Shaping a nanobody against a bacterial cytotoxin

The starting design is a 121-residue nanobody that lays its CDR3 loop across helices and strands of the target, a bacterial cytotoxin.

Target: MNFLETPRFKRAYKSLPEEAKERVKTSLRMLAVNPKHPSLHVKKIKGARDIWEARAGLDYRVTFQIVRDYFILRNVGHHDPTLRNP

Starting design: EVQLLESGGGLVQPGGSLRLSCAASGFTFSSNAMSWVRQAPGKGPEWVSGINGGGSSTYYADSVKGRFTISRDNSKNTLYLQMNSLRAEDTAVYYCAKGIFLDDEFLELYRGQGTLVTVSS

Structure prediction before any mutation:
Amino acid sequence: MNFLETPRFKRAYKSLPEEAKERVKTSLRMLAVNPKHPSLHVKKIKGARDIWEARAGLDYRVTFQIVRDYFILRNVGHHDPTLRNP
Amino acid sequence: EVQLLESGGGLVQPGGSLRLSCAASGFTFSSNAMSWVRQAPGKGPEWVSGINGGGSSTYYADSVKGRFTISRDNSKNTLYLQMNSLRAEDTAVYYCAKGIFLDDEFLELYRGQGTLVTVSS
């Protein structure tokens, strides 16, 4: 699978602490190779049309859409703020 | 299946030049950032150069700026690295890598088998 990052995702990623950036990078590598990996807990967000979440460690989430062979990266950050604005 | 096949490595004298190629298949090449990564014997990997999907933005490690030029031909699904003014410390296996840029850092997602460049008198 391939990624396309949105400007919003880029800004959110840039603002993360360094340790969170490392967790996000690890999760993106796993997501690209095996989106079904159990540690990612990939699932569709309830109430958001065709938007998905994956874990980046316990405290962080990445949100994305799936279009053909692309993950369109939408947002990243702490669980609650990220899922309120996926 | 993503496939990346590097070629063009070899033995060259200091001050010489080489052009590396990477044939890509199994993904939409023009929509993906690409990089060259090298690994010298007994050392960890080092990111060398990167280019965005369209080719409009190029990036270089300080150790190769002014000597190396990354380019791509999206009609041929091929990534290139022109290496000029080669030095002994450029000796390494050079890998073509597919990934993304996050905050000016390349996140490698896939890489090829590599091509060996040896710079020696």

Numbering is sequential along each chain, and residues are the binder's unless marked as the target's. On the strands, S31 in CDR1 meets target Y70, K98 hydrogen-bonds to target N2, and I100 rests on target F3. The stretch from L102 to Y110 covers the helices, where D103 and E105 form salt bridges with target K21 and K25, respectively.

All structures and effects come from comparing computer predictions, not from measurement. Each trial alters the best design so far, called the incumbent, and is judged against it.

1. Q: T28 in CDR1 grazes target Y70, while L107 in CDR3 lies against target K25, L28 and R29. Is T28I/L107Y predicted to be beneficial, detrimental or neutral?
A: Strongly detrimental. No reliable binding pose emerges, and the starting design stays. Tyrosine may be too bulky for leucine's place on the helix, but either change could be responsible.

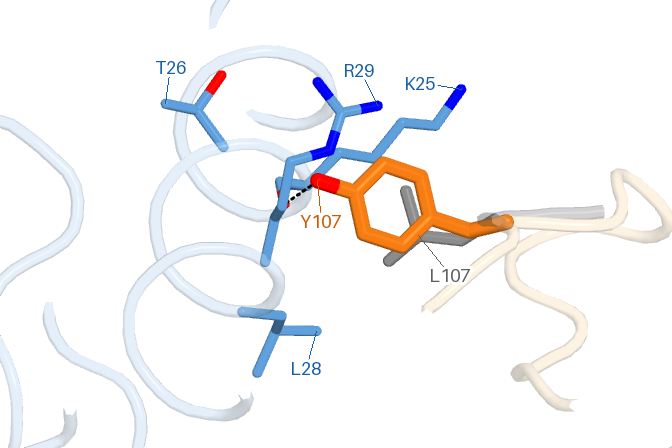
L107Y beside target K25, T26, L28 and R29, with the old side chain gray, the new one orange and target residues blue. Each close-up shows one of several predicted models, with close polar atoms joined by dashes; the text follows the consensus of the predictions, so the two can differ.

2. Q: In CDR1, F27 brushes target N2 and S31 rests on target Y70. Is F27G/S31V likely to make the binder stickier?
A: Yes, it is predicted to be stickier and becomes the incumbent. V31 keeps the contact with target Y70, and the T28 backbone gains a hydrogen bond to target D69. I100 reaches target E5, and L102 target F9. Valine may suit the aromatic ring better while glycine lets the loop settle, though their effects cannot be separated.

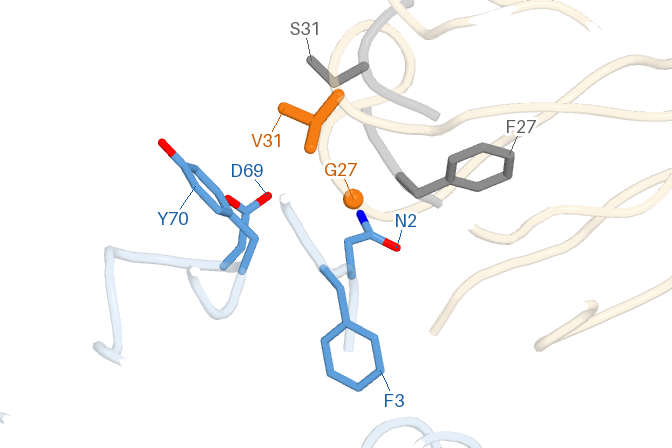
F27G/S31V with target N2, F3, D69 and Y70.

3. Q: N32 in CDR1 contacts target N2. In CDR3, I100 touches target F3 and E5, and L109 target F3, R29 and A32. Does N32V/I100F/L109F disrupt the modelled association?
A: No, predicted association is promoted, and all three changes carry forward. Both phenylalanines keep the earlier contacts and F100 adds target L73. V32 only skims target N2, and D103 loses its salt bridge. The larger rings plausibly cover the hydrophobic surface around target F3 more fully.

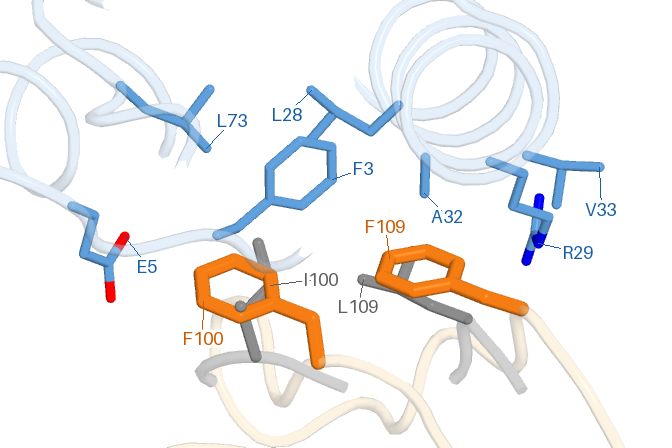
I100F/L109F with target F3, E5, R29, A32 and L73.

4. Q: V31 sits on target Y70, and F109 on target F3, R29 and A32. Which label fits the prediction for V31S/F109D: beneficial, detrimental or neutral?
A: Detrimental by a wide margin, so the incumbent stays. The binder shifts, leaving D109 in faint contact with target R29 and V33. S31 keeps target Y70 and adds a backbone hydrogen bond to target N2. A small charged group probably substitutes poorly for a ring on this hydrophobic patch.

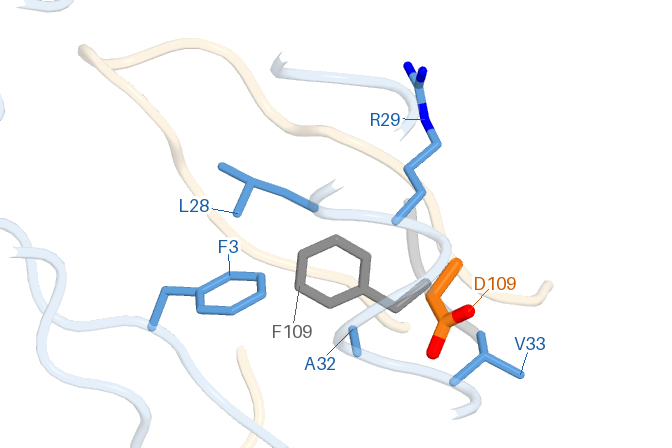
F109D with target F3, L28, R29, A32 and V33.

5. Q: G27 and V32 lightly touch target D69 and N2, respectively, and F109 covers target F3, R29 and A32. Should G27F/V32N/F109D make the binder stickier?
A: No, it is expected to be less sticky and is dropped. The pose moves again, with D109 against target V33 and F27 lacking a steady partner. Both aspartate variants lose the contact between position 109 and target F3, suggesting a shared cause, although the CDR1 reversions may contribute.

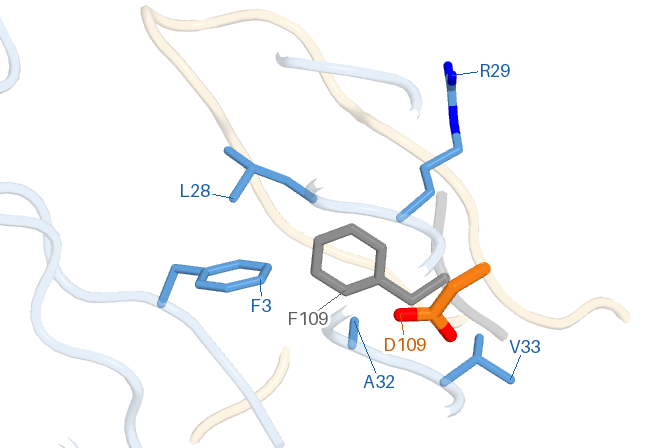
F109D near target F3, R29, A32 and V33.

6. Q: T28 hydrogen-bonds to target D69 through both backbone and side chain, and L107 lies on target K25 and L28. Is T28N/L107M expected to disrupt association?
A: Yes, modelled association is disrupted, and neither change is kept. M107 retains leucine's partners, whereas N28 trades the bonds to target D69 for one to target Y70. That trade may account for the loss.

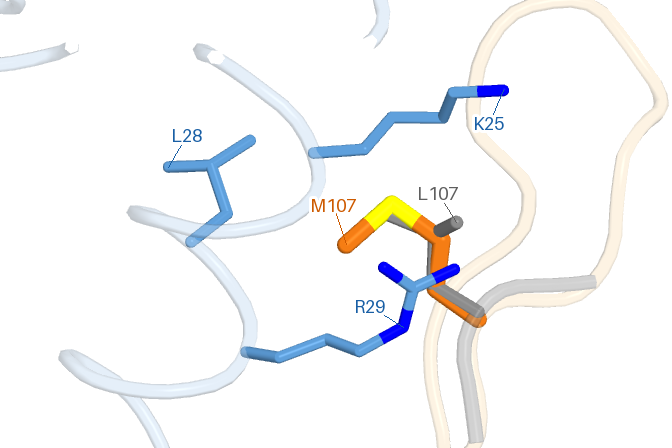
L107M with target K25, L28 and R29.

7. Q: F109 contacts target F3, R29 and A32. Is the computed effect of F109L, which restores the starting residue, beneficial, detrimental or neutral?
A: Detrimental, so phenylalanine stays. Leucine keeps target R29 and A32 but misses F3, and F100 loses target E5 and L73. This single change isolates the value of F109, whose ring seems both to reach further and to help position the rest of CDR3.

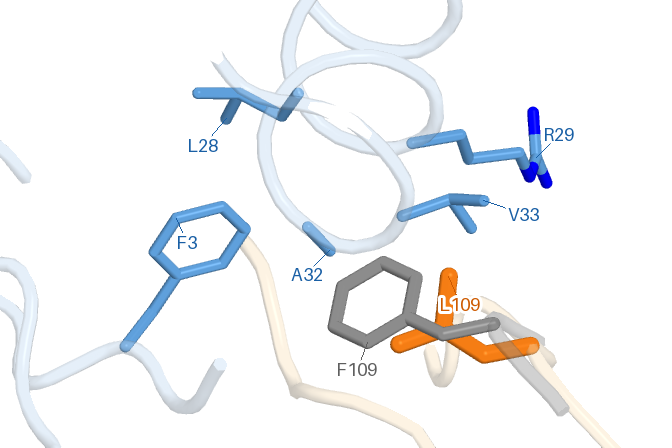
F109L with target F3, L28, R29, A32 and V33.

8. Q: V32 in CDR1 makes only glancing contact with target N2. Is V32A likely to make the binder stickier?
A: Yes, the prediction is stickier, and this becomes the incumbent. Alanine itself still hardly meets target N2, but T28 gains a backbone hydrogen bond to that residue and V31 now presses against it. A smaller side chain apparently lets its neighbours approach more closely.

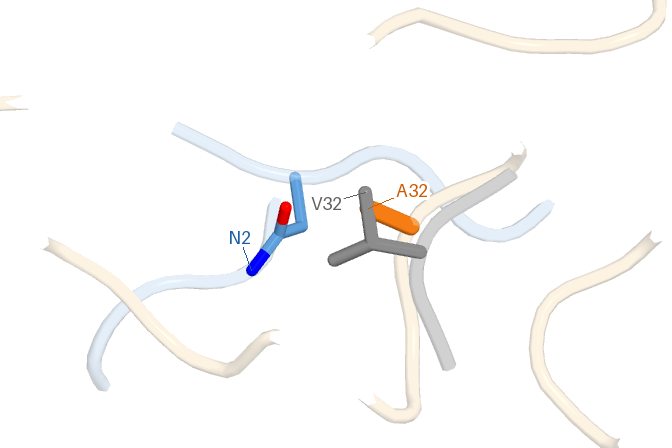
V32A beside target N2.

9. Q: T28 hydrogen-bonds to target N2 and D69, and L102 in CDR3 leans on target Y13. Does T28W/L102Q disrupt the predicted association?
A: Yes, severely. The variant cannot be placed with confidence and is set aside. Tryptophan could crowd the CDR1 hydrogen bonds, and glutamine brings a polar amide to an aromatic surface; either might be enough.

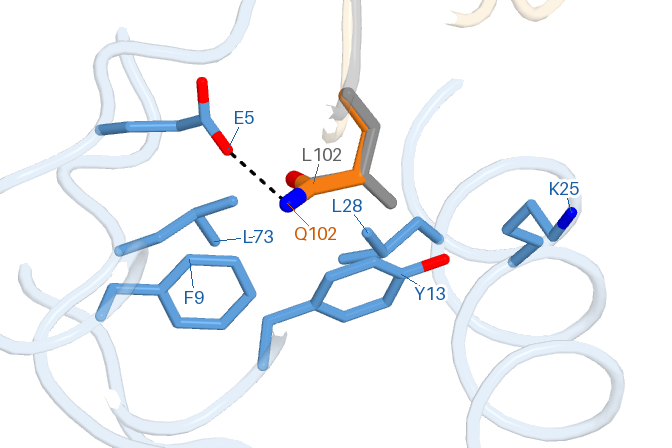
L102Q with target E5, F9, Y13 and L28.

10. Q: In CDR3, D103 touches target Y13 and K14, and Y110 touches target V33. Choose a predicted label for D103N/Y110W: beneficial, detrimental or neutral.
A: Detrimental, and the incumbent holds. W110 adds target A32, but N103 loses target K14. Removing a negative charge beside a lysine may cost more than the larger ring returns.

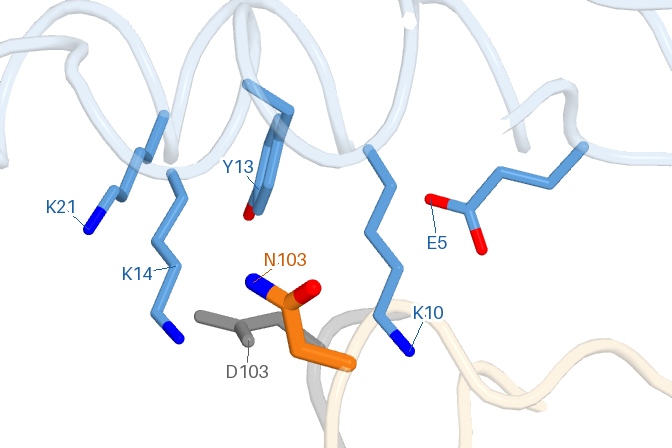
D103N with target K10, Y13, K14 and K21.

11. Q: Binder A32 and K98, the latter at the base of CDR3, both graze target N2, while L107 rests on target K25, L28 and R29. Would A32N/K98Y/L107Y make the binder stickier?
A: No, it is predicted to be far less sticky, has no dependable pose and is discarded. A second such result with L107Y raises suspicion of crowding there, but that change is never tested alone.

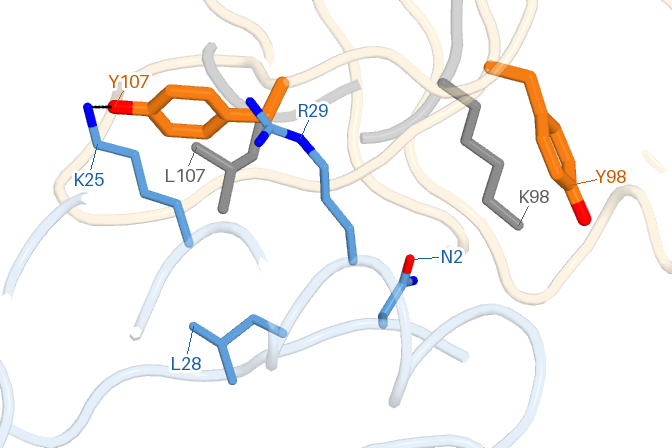
K98Y/L107Y with target N2, K25, L28 and R29.

12. Q: F109 spans target F3, R29 and A32. Is F109I predicted to disrupt association?
A: Yes, computed association weakens, and F109 remains. Isoleucine only brushes target A32 and V33, and T28 loses both backbone hydrogen bonds to the target. Hydrophobicity alone seems insufficient, since a short, branched side chain lacks the ring's reach and flat face.

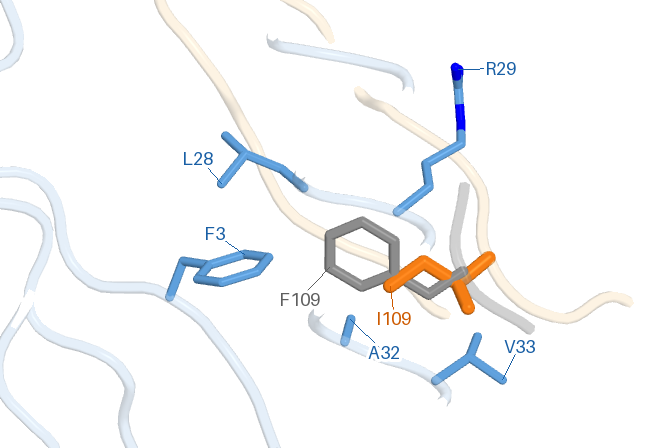
F109I with target F3, R29, A32 and V33.

13. Q: E105 in CDR3 forms a salt bridge with target K25, and F109 meets target F3, R29 and A32. Is E105Y/F109W expected to be beneficial, detrimental or neutral?
A: Highly detrimental, with no trustworthy pose, so neither change survives. Tyrosine cannot supply the salt bridge, and tryptophan may overfill phenylalanine's space. The trial does not distinguish these explanations.

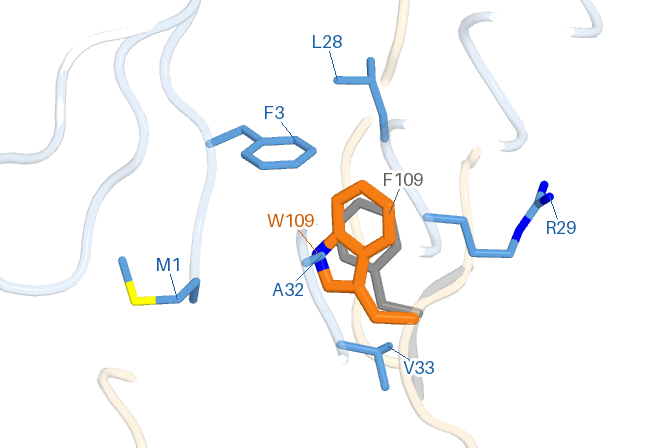
F109W with target M1, F3, R29 and A32.

14. Q: L102 and D103 both contact target Y13, and D103 also meets target K14. Is L102M/D103W likely to make the binder stickier?
A: No, it is modelled as much less sticky and is rejected. Yet M102 adds target F9 and L28, while W103 adds target K10 and hydrogen-bonds to its backbone. These gains do not explain the result; losing the negative charge near target lysines is one possibility.

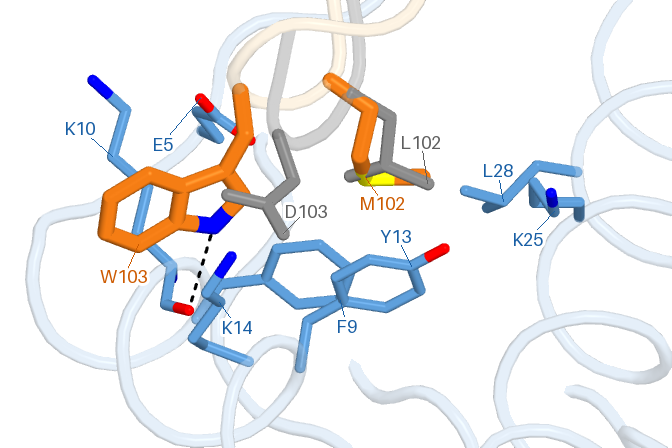
L102M/D103W with target F9, K10, Y13, K14 and L28.

15. Q: D103 lies against target Y13 and K14. Does D103I alone disrupt association?
A: Yes, predicted association is greatly disrupted, and aspartate stays. The binder shifts, and I103 keeps target Y13 but loses K14, forming a backbone hydrogen bond to target E5. Together with the asparagine and tryptophan variants, this suggests that the lysine-rich surface prefers an acidic partner, even without a steady salt bridge.

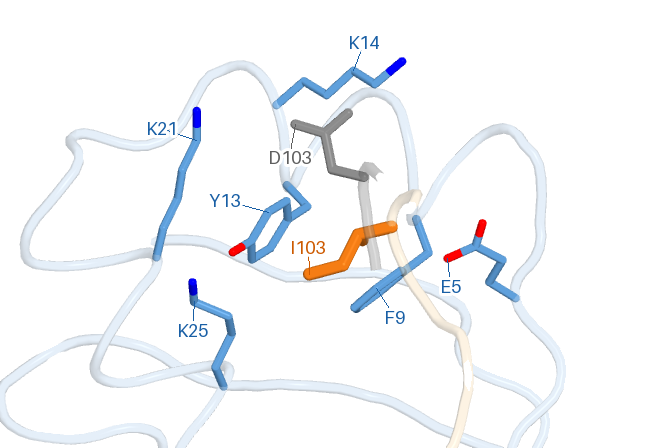
D103I with target E5, Y13, K14 and K21.

16. Q: V31 touches target N2, L4 and Y70, E105 pairs with target K25, and F109 covers target F3, R29 and A32. Is the prediction for V31S/E105D/F109K beneficial, detrimental or neutral?
A: Very detrimental. No convincing pose is found, and the incumbent stands. Lysine would put positive charge on a hydrophobic patch beside target R29, and the shorter aspartate may struggle to reach target K25.

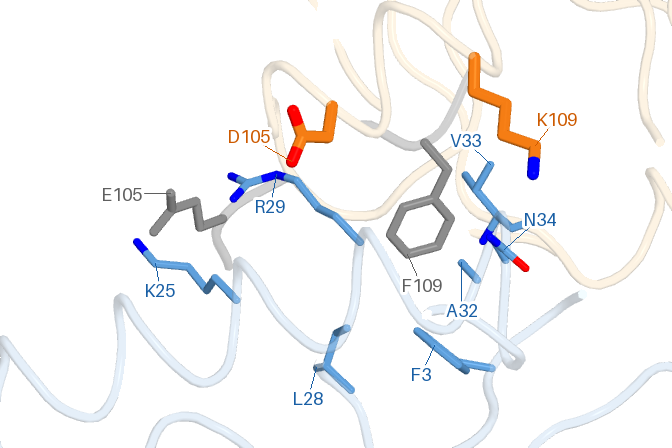
E105D/F109K laid onto the incumbent's pose, with target F3, K25, R29 and A32.

17. Q: V31 contacts target N2, L4 and Y70, and Y110 rests on target V33. Should V31Y/Y110W make the binder stickier?
A: No, predicted stickiness is about unchanged, so the incumbent is retained. Y31 loses target L4 while W110 gains target A32. Both sites may tolerate larger rings, which would implicate D103N in trial 10, though opposing effects could also cancel here.

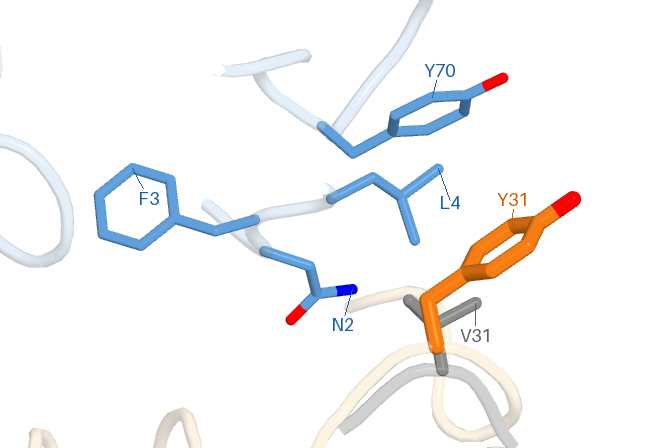
V31Y with target N2, F3, L4 and Y70.

18. Q: L102 sits on target Y13, and D103 on target Y13 and K14. Is L102W/D103F expected to disrupt association?
A: Yes, modelled association suffers heavily. The pose is uncertain and the pair is dropped. Adjacent bulky rings may crowd the helix, and the charge at 103 is again removed.

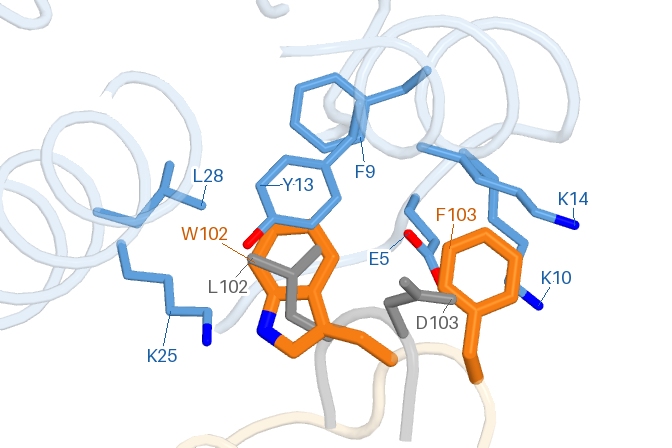
L102W/D103F with target F9, K10, Y13 and K14.

19. Q: V31 meets target N2, L4 and Y70, and F109 meets target F3, R29 and A32. Which predicted label suits V31S/F109K: beneficial, detrimental or neutral?
A: Strongly detrimental, with no reliable placement, so the incumbent remains. With E105 intact, this shows that the loss in trial 16 does not require E105D. Lysine at 109 is the likelier cause, although V31S may share responsibility.

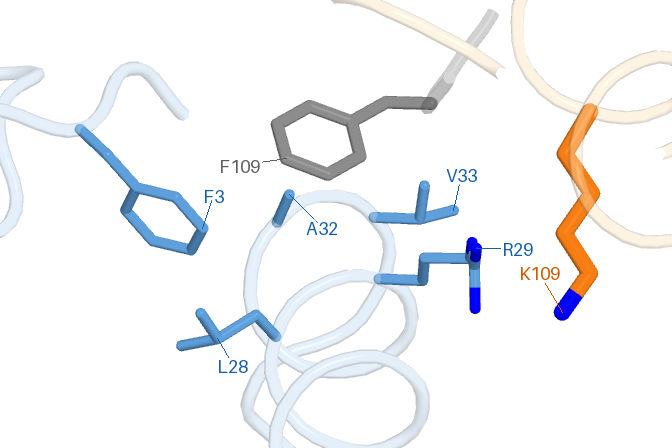
F109K laid onto the incumbent's pose, with target F3, R29, A32 and V33.

The best design overall comes from trial 8 and carries F27G/S31V/N32A/I100F/L109F. It is predicted to be far better than the start, with moderate confidence in its modelled interface.

Final design: EVQLLESGGGLVQPGGSLRLSCAASGGTFSVAAMSWVRQAPGKGPEWVSGINGGGSSTYYADSVKGRFTISRDNSKNTLYLQMNSLRAEDTAVYYCAKGFFLDDEFLEFYRGQGTLVTVSS

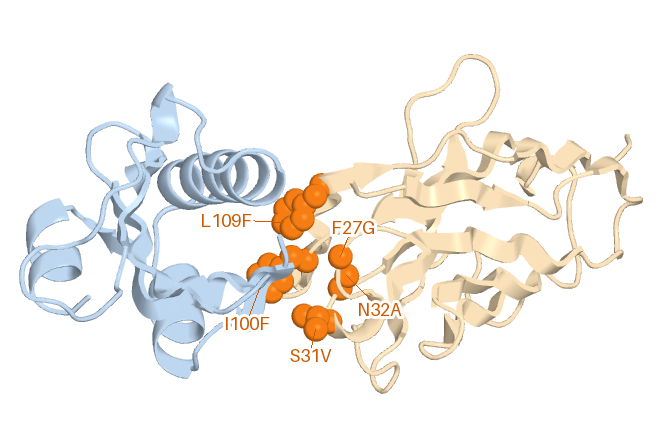
The whole final complex, with the target pale blue, the binder pale orange and side chains that differ from the start as orange spheres.

The predictions favor a binder that covers target F3 with phenylalanines at 100 and 109. The evidence is firmest at 109, where even leucine and isoleucine fall short. Along the helices, they favor keeping acidic D103 and E105 near the target's lysines, L102 on target Y13, and L107 against target K25, L28 and R29, although of these only 103 is tested alone. Position 110 appears to accept tyrosine or tryptophan against target V33.

In CDR1, the favored combination is a small alanine at 32, glycine at 27, valine or perhaps tyrosine at 31 against target Y70, and T28 hydrogen-bonding to target N2 and D69. The predictions argue against placing a charge at 109 or removing the one at 103 and, less certainly, against large rings at 28, 102 and 107.